Tuning a minibinder against a Planctomycetota peroxidase

A tryptophan, with its broad indole ring, is the landmark of this site on a peroxidase from Planctomycetota. The rest of the site mixes greasy, small and charged side chains on helices and loops. The binder is a helical miniprotein of 70 residues.

Target sequence: MLFRILQDPHDRPGHVDVGEHQDPGHPPHDFKDHAMPRLSLIEPAAAEGAAADVLSSAPFNIFKGMANNPVMMEGLMAMGGAISKSGAISALEAEAVMLRVSERNGCGYCLAAHTKIASGVGVDDAKAESFRRGEGTSDRERALLRFADAVAEKNGCIEDAELEAFRAAGFDDAAVVEVIAAIAWMTFTNLFNHVNETEVDFPPVVTPVGV

Starting binder sequence: SEEELDKRLARMLIEAVRNYFGDDEDDPEIEETLDELEGLDSFEDAYRLARENLKDYIEDPVYAGAIFFF

Folding the sequences together gives this model.
Amino acid sequence: MLFRILQDPHDRPGHVDVGEHQDPGHPPHDFKDHAMPRLSLIEPAAAEGAAADVLSSAPFNIFKGMANNPVMMEGLMAMGGAISKSGAISALEAEAVMLRVSERNGCGYCLAAHTKIASGVGVDDAKAESFRRGEGTSDRERALLRFADAVAEKNGCIEDAELEAFRAAGFDDAAVVEVIAAIAWMTFTNLFNHVNETEVDFPPVVTPVGV
Amino acid sequence: SEEELDKRLARMLIEAVRNYFGDDEDDPEIEETLDELEGLDSFEDAYRLARENLKDYIEDPVYAGAIFFF
């Protein structure tokens, strides 16, 4: 049952046109890199379907870009909700994977957002930076991050010993599935935010160069 | 400022959670948590409280994703 009720009672007036100027002879778009994403910016008042519901509560720039395809946005958010509910790894462990994948892919938007989310599950800034470097502070955390790195680097074609090391640290088959889901989910948003050049609307963090 | 942005993030989270349950929620555990959330000014505190007390009541996966996971 469901009640997806909610409905933010409003409507915020969106701006309308993504472009700041309408001149037919305008110069190349490189003058727009101040807060101009590459895809249309869908404001809450223009959003449809599940995108309207998400944007009414969470009008972040990533969602304004994802709202160009509400069906895909709905699927992405549902997968994020499933990861959040799974419990096969802890919320802290899921954020460790999210931060590590975002560091490997160099996504400043995702690093800023997930540093903030991680603070809500007991990960302070020093710990978040440790996760970004692939380090962790316990044997279990190190095994988690080594496994995530191996899966991401090898596209899942890992060796038997790598899987056994993950299991030896206390992770079960449900955790294997959730780590893969977290890698895939985070990679989607890393790719999206790079293609879109999404403007960061969280407290920024230092983004890696050459990762 | 970073403090002002953190307060805004907290307010957005709290509003999203309140909107999910609506004004006619009558479960005492949910209502008590919603009342406590409205007094918070820190994203970290609001996120932790909402997740600890309300995550299992937020059954719509799209909404759970939007609130807790981005």

Every structure and binding outcome described here is computed, and none is measured.

At the start, binder helix 1 lies along the target's Phe60, Lys116 and Phe202, helix 3 crosses target Ile117 and Gly120, and helix 4 leads to a tail that reaches target Trp185. Each candidate adds mutations to the best design so far, initially the starting binder, and is compared with it.

1. What does Leu9Asp+Phe69Asp do, given that Leu9 rests on target Phe60, Lys116 and Phe202, and Phe69 on target Gly80, Ile83, Met98 and Trp185? Predicted affinity is about the same, and the pair is not kept. The binder shifts its pose. Asp9 forms a salt bridge with target Lys116, while Asp69 hydrogen-bonds to target Ser84 but sits near the like-charged Glu95. New polar contacts may offset the lost hydrophobic ones.

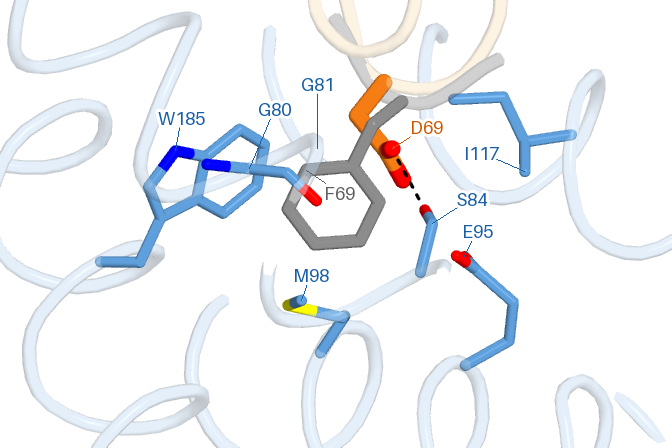
Phe69Asp near target Ser84, Glu95 and Trp185, with the old side chain gray, the new one orange and target residues blue. The close-ups each come from a single predicted structure, whose polar contacts are dashed; some don't hold up in repeat predictions, and the text doesn't count them.

2. Asp6 forms a salt bridge with target Lys116, and Phe68 in helix 4 only grazes target Ser84 and Ile117, so how does Asp6His+Phe68Ala fare? Predicted affinity falls sharply. His6 hydrogen-bonds to Lys116, and binder Phe70 loses target Phe202. The missing charge pair may contribute, or the Phe68 ring may support the binder's own structure.

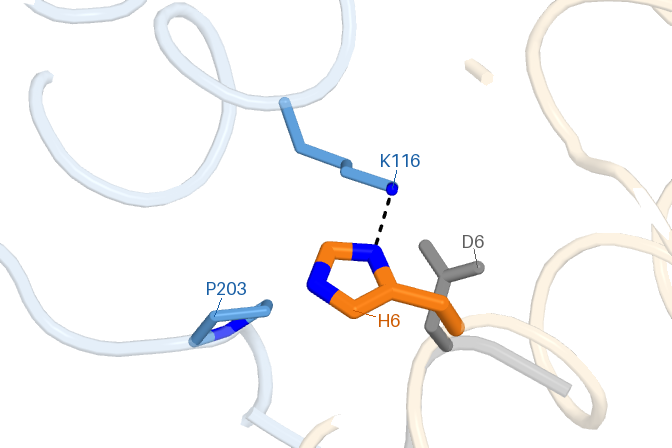
Asp6His beside target Lys116 and Pro203.

3. What follows from Glu2Lys+Leu9Phe in helix 1, where Glu2 touches target Pro203 and Leu9 meets target Phe60, Lys116 and Phe202? This candidate has lower predicted affinity. Phe9 additionally reaches target Asp201 and Pro203, but Lys2 makes no lasting contact and binder Leu5 loses Phe202. The larger ring may displace its neighbour.

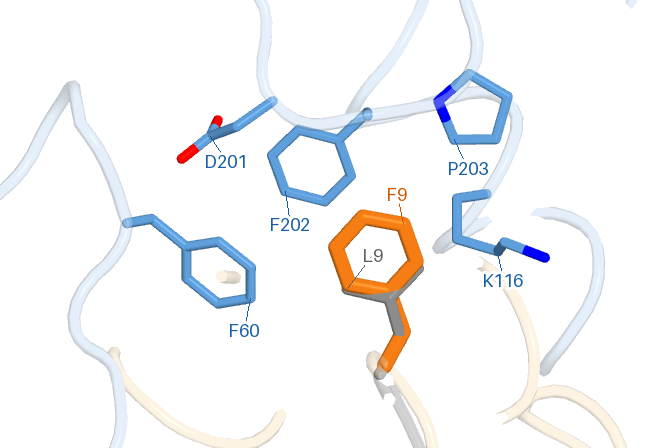
Leu9Phe among target Phe60, Lys116, Asp201, Phe202 and Pro203.

4. With Phe43 against target Lys116 and Val62 against target Ala78, what is the effect of Phe43Trp+Val62Trp? Predicted affinity falls. Trp43 hydrogen-bonds to the Lys116 backbone, and Trp62 spreads over target Ala50, Val54, Glu74, Met77 and Ala78. However, binder Tyr47 loses target Ile117 and binder Ala66 loses target Val54, suggesting that the bulk disturbs existing packing.

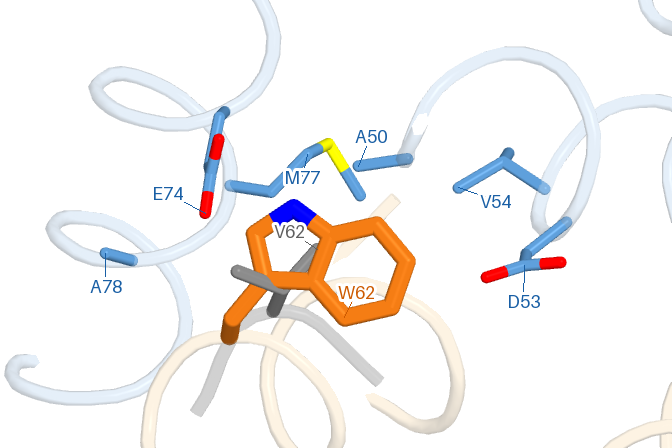
Val62Trp with target Val54, Glu74, Met77 and Ala78.

5. Arg51 hydrogen-bonds to the backbone of target Ser84, and Gly65 skims target Met77, Gly80 and Gly81, so what comes of Arg51Phe+Gly65Leu? The result is lower predicted affinity. Phe51 touches target Ala91 but cannot make the hydrogen bond. Leu65 reaches target Met77, Gly80 and Trp185, possibly crowding binder Phe69, which leaves target Gly80, Ile83 and Met98.

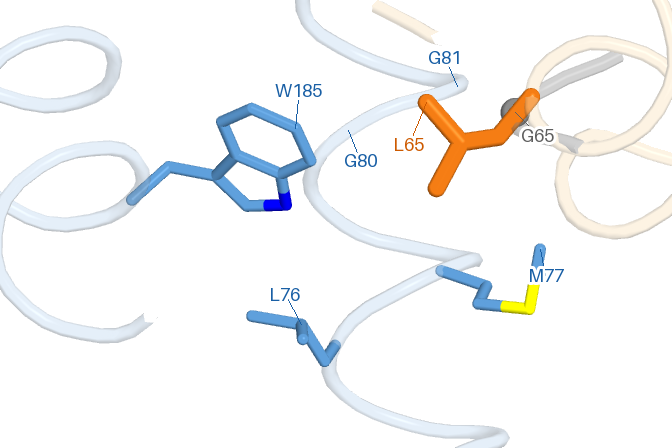
Gly65Leu facing target Met77, Gly80, Gly81 and Trp185.

6. How does helix 3 respond to Ala46Val+Lys55Gly, when Ala46 has no consistent target contact and Lys55 just brushes target Ser84 and Lys85? Predicted affinity hardly moves, and neither mutation is retained. Val46 still has no regular partner on the target, while the Gly55 backbone hydrogen-bonds to Lys85. Glycine's tendency to loosen a helix might cancel any benefit.

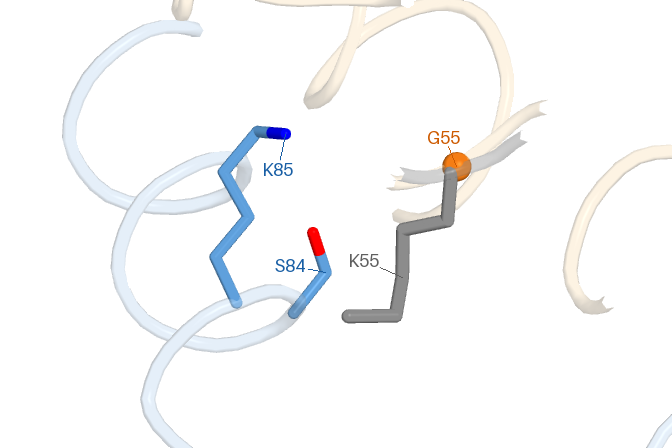
Lys55Gly next to target Ser84 and Lys85.

7. What happens when Asp6Leu+Arg51Glu replaces the salt-bridge partner of target Lys116 and the hydrogen-bond partner of target Ser84? Predicted affinity is lower. Leu6 lies against target Lys116 and Pro203, Glu51 scarcely reaches target Ala91, and binder Leu9 loses Lys116. Giving up both polar links is a plausible cause.

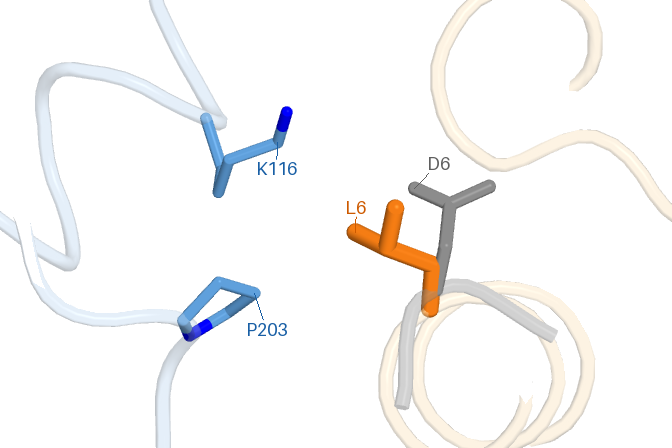
Asp6Leu alongside target Lys116 and Pro203.

8. Lys55 is in marginal contact with target Ser84 and Lys85, and Tyr63 in helix 4 has no stable target contact, so what does Lys55Leu+Tyr63Leu do? Predicted affinity rises, and this becomes the best design so far. Leu55 settles against Ser84 and Lys85, and Leu63 against target Asp53. Leucine suits helices and can cover the carbon atoms of polar residues, which may explain the gain, though neither mutation is tested alone.

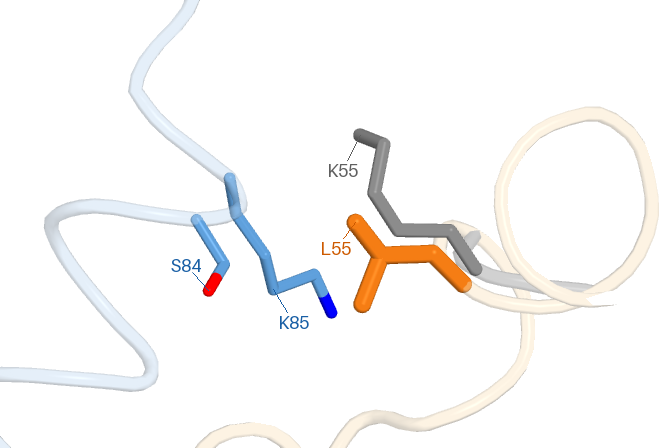
Lys55Leu next to target Ser84 and Lys85.

9. What about Asp6Ala+Phe69Leu, when Asp6 still pairs with target Lys116 but Phe69 is now modelled against target Ile62, Phe63, Ala113, Ile117 and Phe202? Predicted affinity stays about level, so the candidate is set aside. Ala6 loses the salt bridge, while Leu69 sits among target Gly80, Ile83, Met98, His114 and Trp185. Binder Ala66 and Phe70 gain target Phe63 and Ala113, respectively. Either the repacking compensates or the bridge matters little here.

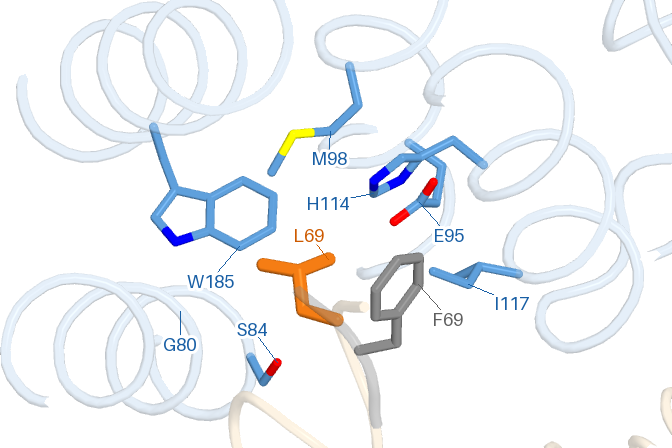
Phe69Leu near target Gly80, Met98, His114 and Trp185.

10. Tyr47 covers target Ile117, Gly120 and Val121, while Ile67 lightly touches target Ser57, so how does Tyr47His+Ile67Asn turn out? Predicted affinity is far lower. His47 keeps only Gly120, and Asn67 remains at the fringe of Ser57. A smaller, more polar ring probably covers this nonpolar patch poorly, and asparagine may also weaken helix 4.

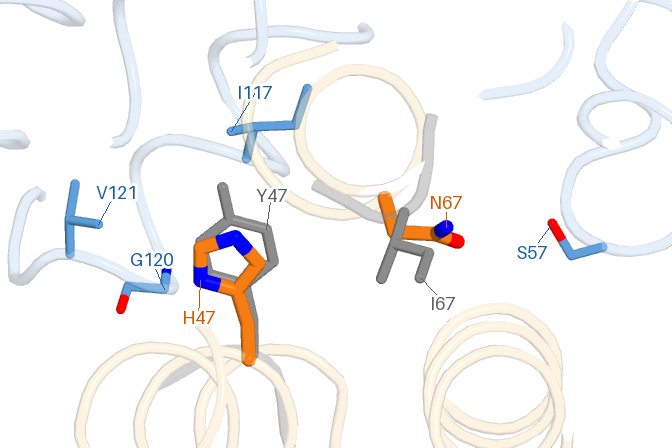
Tyr47His+Ile67Asn with target Ser57, Ile117, Gly120 and Val121.

11. What does Gly65Leu+Phe70Tyr bring, with Gly65 grazing target Met77, Gly80 and Gly81, and the terminal Phe70 currently on target Gly80, Ser84 and Ile117? There is a large fall in predicted affinity. Leu65 again meets target Met77, Gly80 and Trp185, Tyr70 lies on target Phe63 and Ile117, and binder Leu55 loses Ser84. Crowding at position 65, a hydroxyl in greasy surroundings, or both could be responsible.

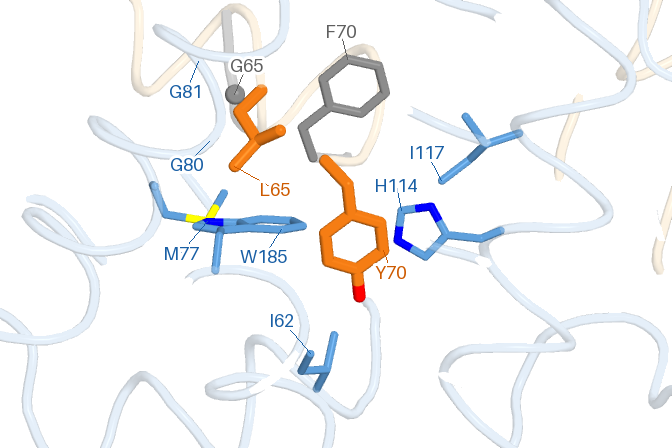
Gly65Leu+Phe70Tyr with target Met77, Gly80, Ile117 and Trp185.

12. Met12 in helix 1 leans on target Pro59 and Phe60, and Glu44 in helix 3 on target Ser119, so what results from Met12Ile+Glu44Ala? Predicted affinity is higher, and both mutations join the best design so far. Ile12 and Ala44 keep the same partners, so the contacts do not explain the gain. Less flexible side chains may lose less freedom on binding.

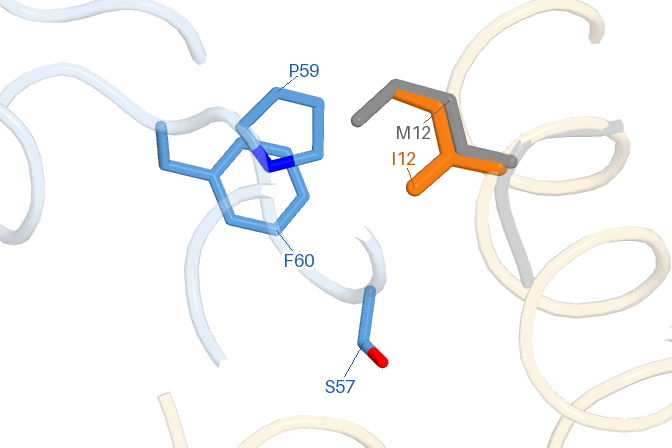
Met12Ile beside target Ser57, Pro59 and Phe60.

13. How does Pro61Glu+Phe69Gly fare, with Pro61 on target Ala78 and Phe69 back among target Gly80, Ile83, Met98 and Trp185? Predicted affinity is essentially unchanged, and the pair is not carried forward. Glu61 keeps Ala78 and forms a salt bridge with target Lys85, while Gly69 makes only glancing contact. The bridge may compensate, or the ring may contribute less than its position suggests.

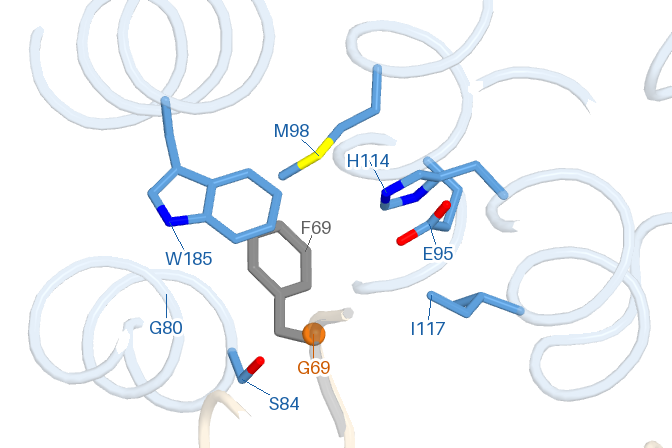
Phe69Gly near target Ser84, His114, Ile117 and Trp185.

14. Leu9 contacts target Phe60, Lys116 and Phe202, and Tyr47 contacts target Ile117, Gly120 and Val121, so what does Leu9Val+Tyr47Phe do? Predicted affinity falls. Phe47 keeps the same partners, but Val9 misses Lys116, binder Leu5 loses Phe202, and binder Arg51 loses target Ala91. Although the binder's Phe70 backbone gains a hydrogen bond to target His114, looser helix 1 packing or the missing hydroxyl may outweigh it.

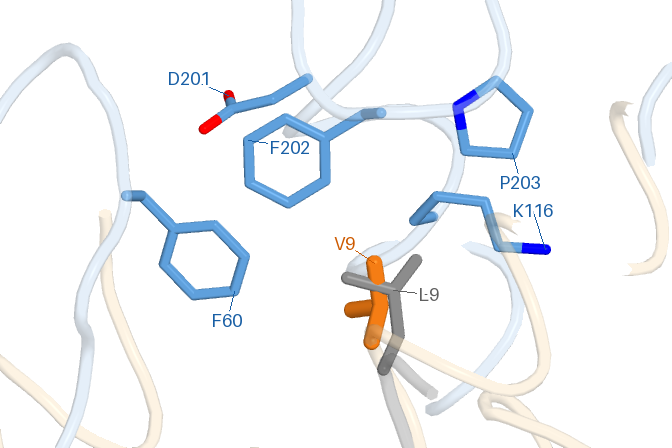
Leu9Val among target Phe60, Lys116 and Phe202.

15. What is the effect of Asp6Gln+Phe69Ile, where Asp6 pairs with target Lys116 and Phe69 touches target Gly80, Ile83, Met98 and Trp185? Predicted affinity comes out lower. Ile69 retains those partners, whereas Gln6 hardly reaches Lys116. The lost salt bridge is a possible cause, although candidate 9 shows that its loss can be tolerated in another combination.

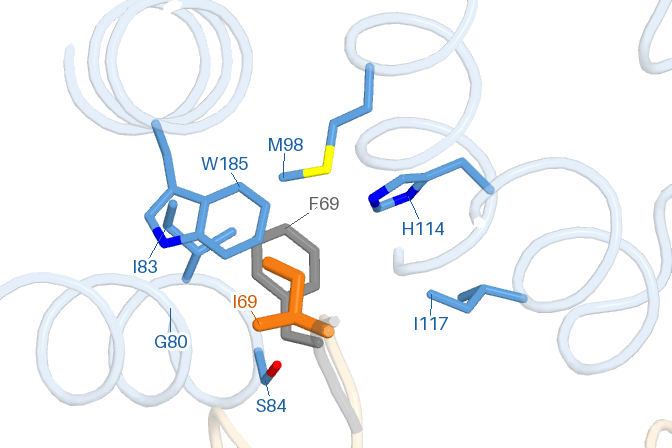
Phe69Ile with target Gly80, Ile83, Met98 and Trp185.

16. With Leu5 on target Phe202 and Pro203, and Pro61 on target Ala78, what comes of Leu5Met+Pro61Glu? Predicted affinity is much the same, and the best design so far stands. Met5 keeps leucine's partners, and Glu61 again pairs with target Lys85. That bridge may be worth little once the charges shed their water.

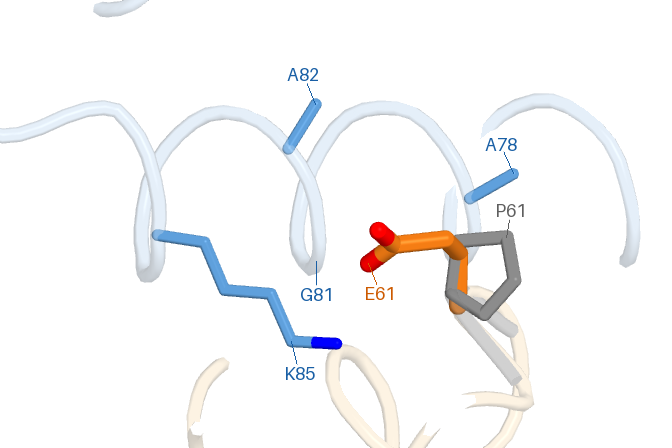
Pro61Glu beside target Ala78 and Lys85.

The best design overall is candidate 12, which carries Met12Ile+Glu44Ala+Lys55Leu+Tyr63Leu. Its predicted affinity is far higher than the starting binder's, and its interface is modelled with confidence.

Final binder sequence: SEEELDKRLARILIEAVRNYFGDDEDDPEIEETLDELEGLDSFADAYRLARENLLDYIEDPVLAGAIFFF

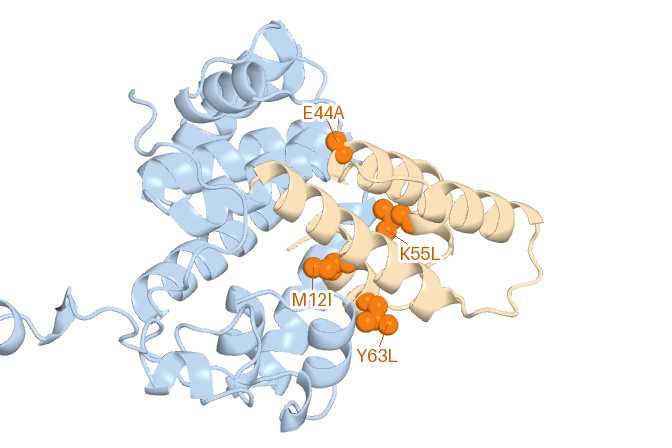
The final complex, with the target pale blue, the binder pale orange and the side chains that differ from the start as orange spheres.

Because the mutations come in pairs, preferences at single positions are inferences. On binder helix 1, the predictions favor medium-sized hydrophobic residues, Leu5, Leu9 and Ile12, against the target loops bearing Pro59, Phe60, Phe202 and Pro203. Asp6 is the safest partner for target Lys116, since most candidates replacing it have lower predicted affinity. On helix 3, they favor a small Ala44 by target Ser119, Tyr47 over target Ile117, Gly120 and Val121, Arg51 bonded to the target's Ser84 backbone, and Leu55 against target Ser84 and Lys85.

In helix 4 and the tail, the favored design has Leu63 on target Asp53, a tiny Gly65, and Phe70 among the target's phenylalanines. Binder position 69 accepts varied side chains despite facing target Trp185. The predictions argue against the tested pairs that add bulk at binder positions 9, 43, 62 or 65, or that replace Tyr47, Arg51, Ile67, Phe68 or Phe70. Overall, they favor modest nonpolar side chains that add contact while leaving the existing packing and polar links in place.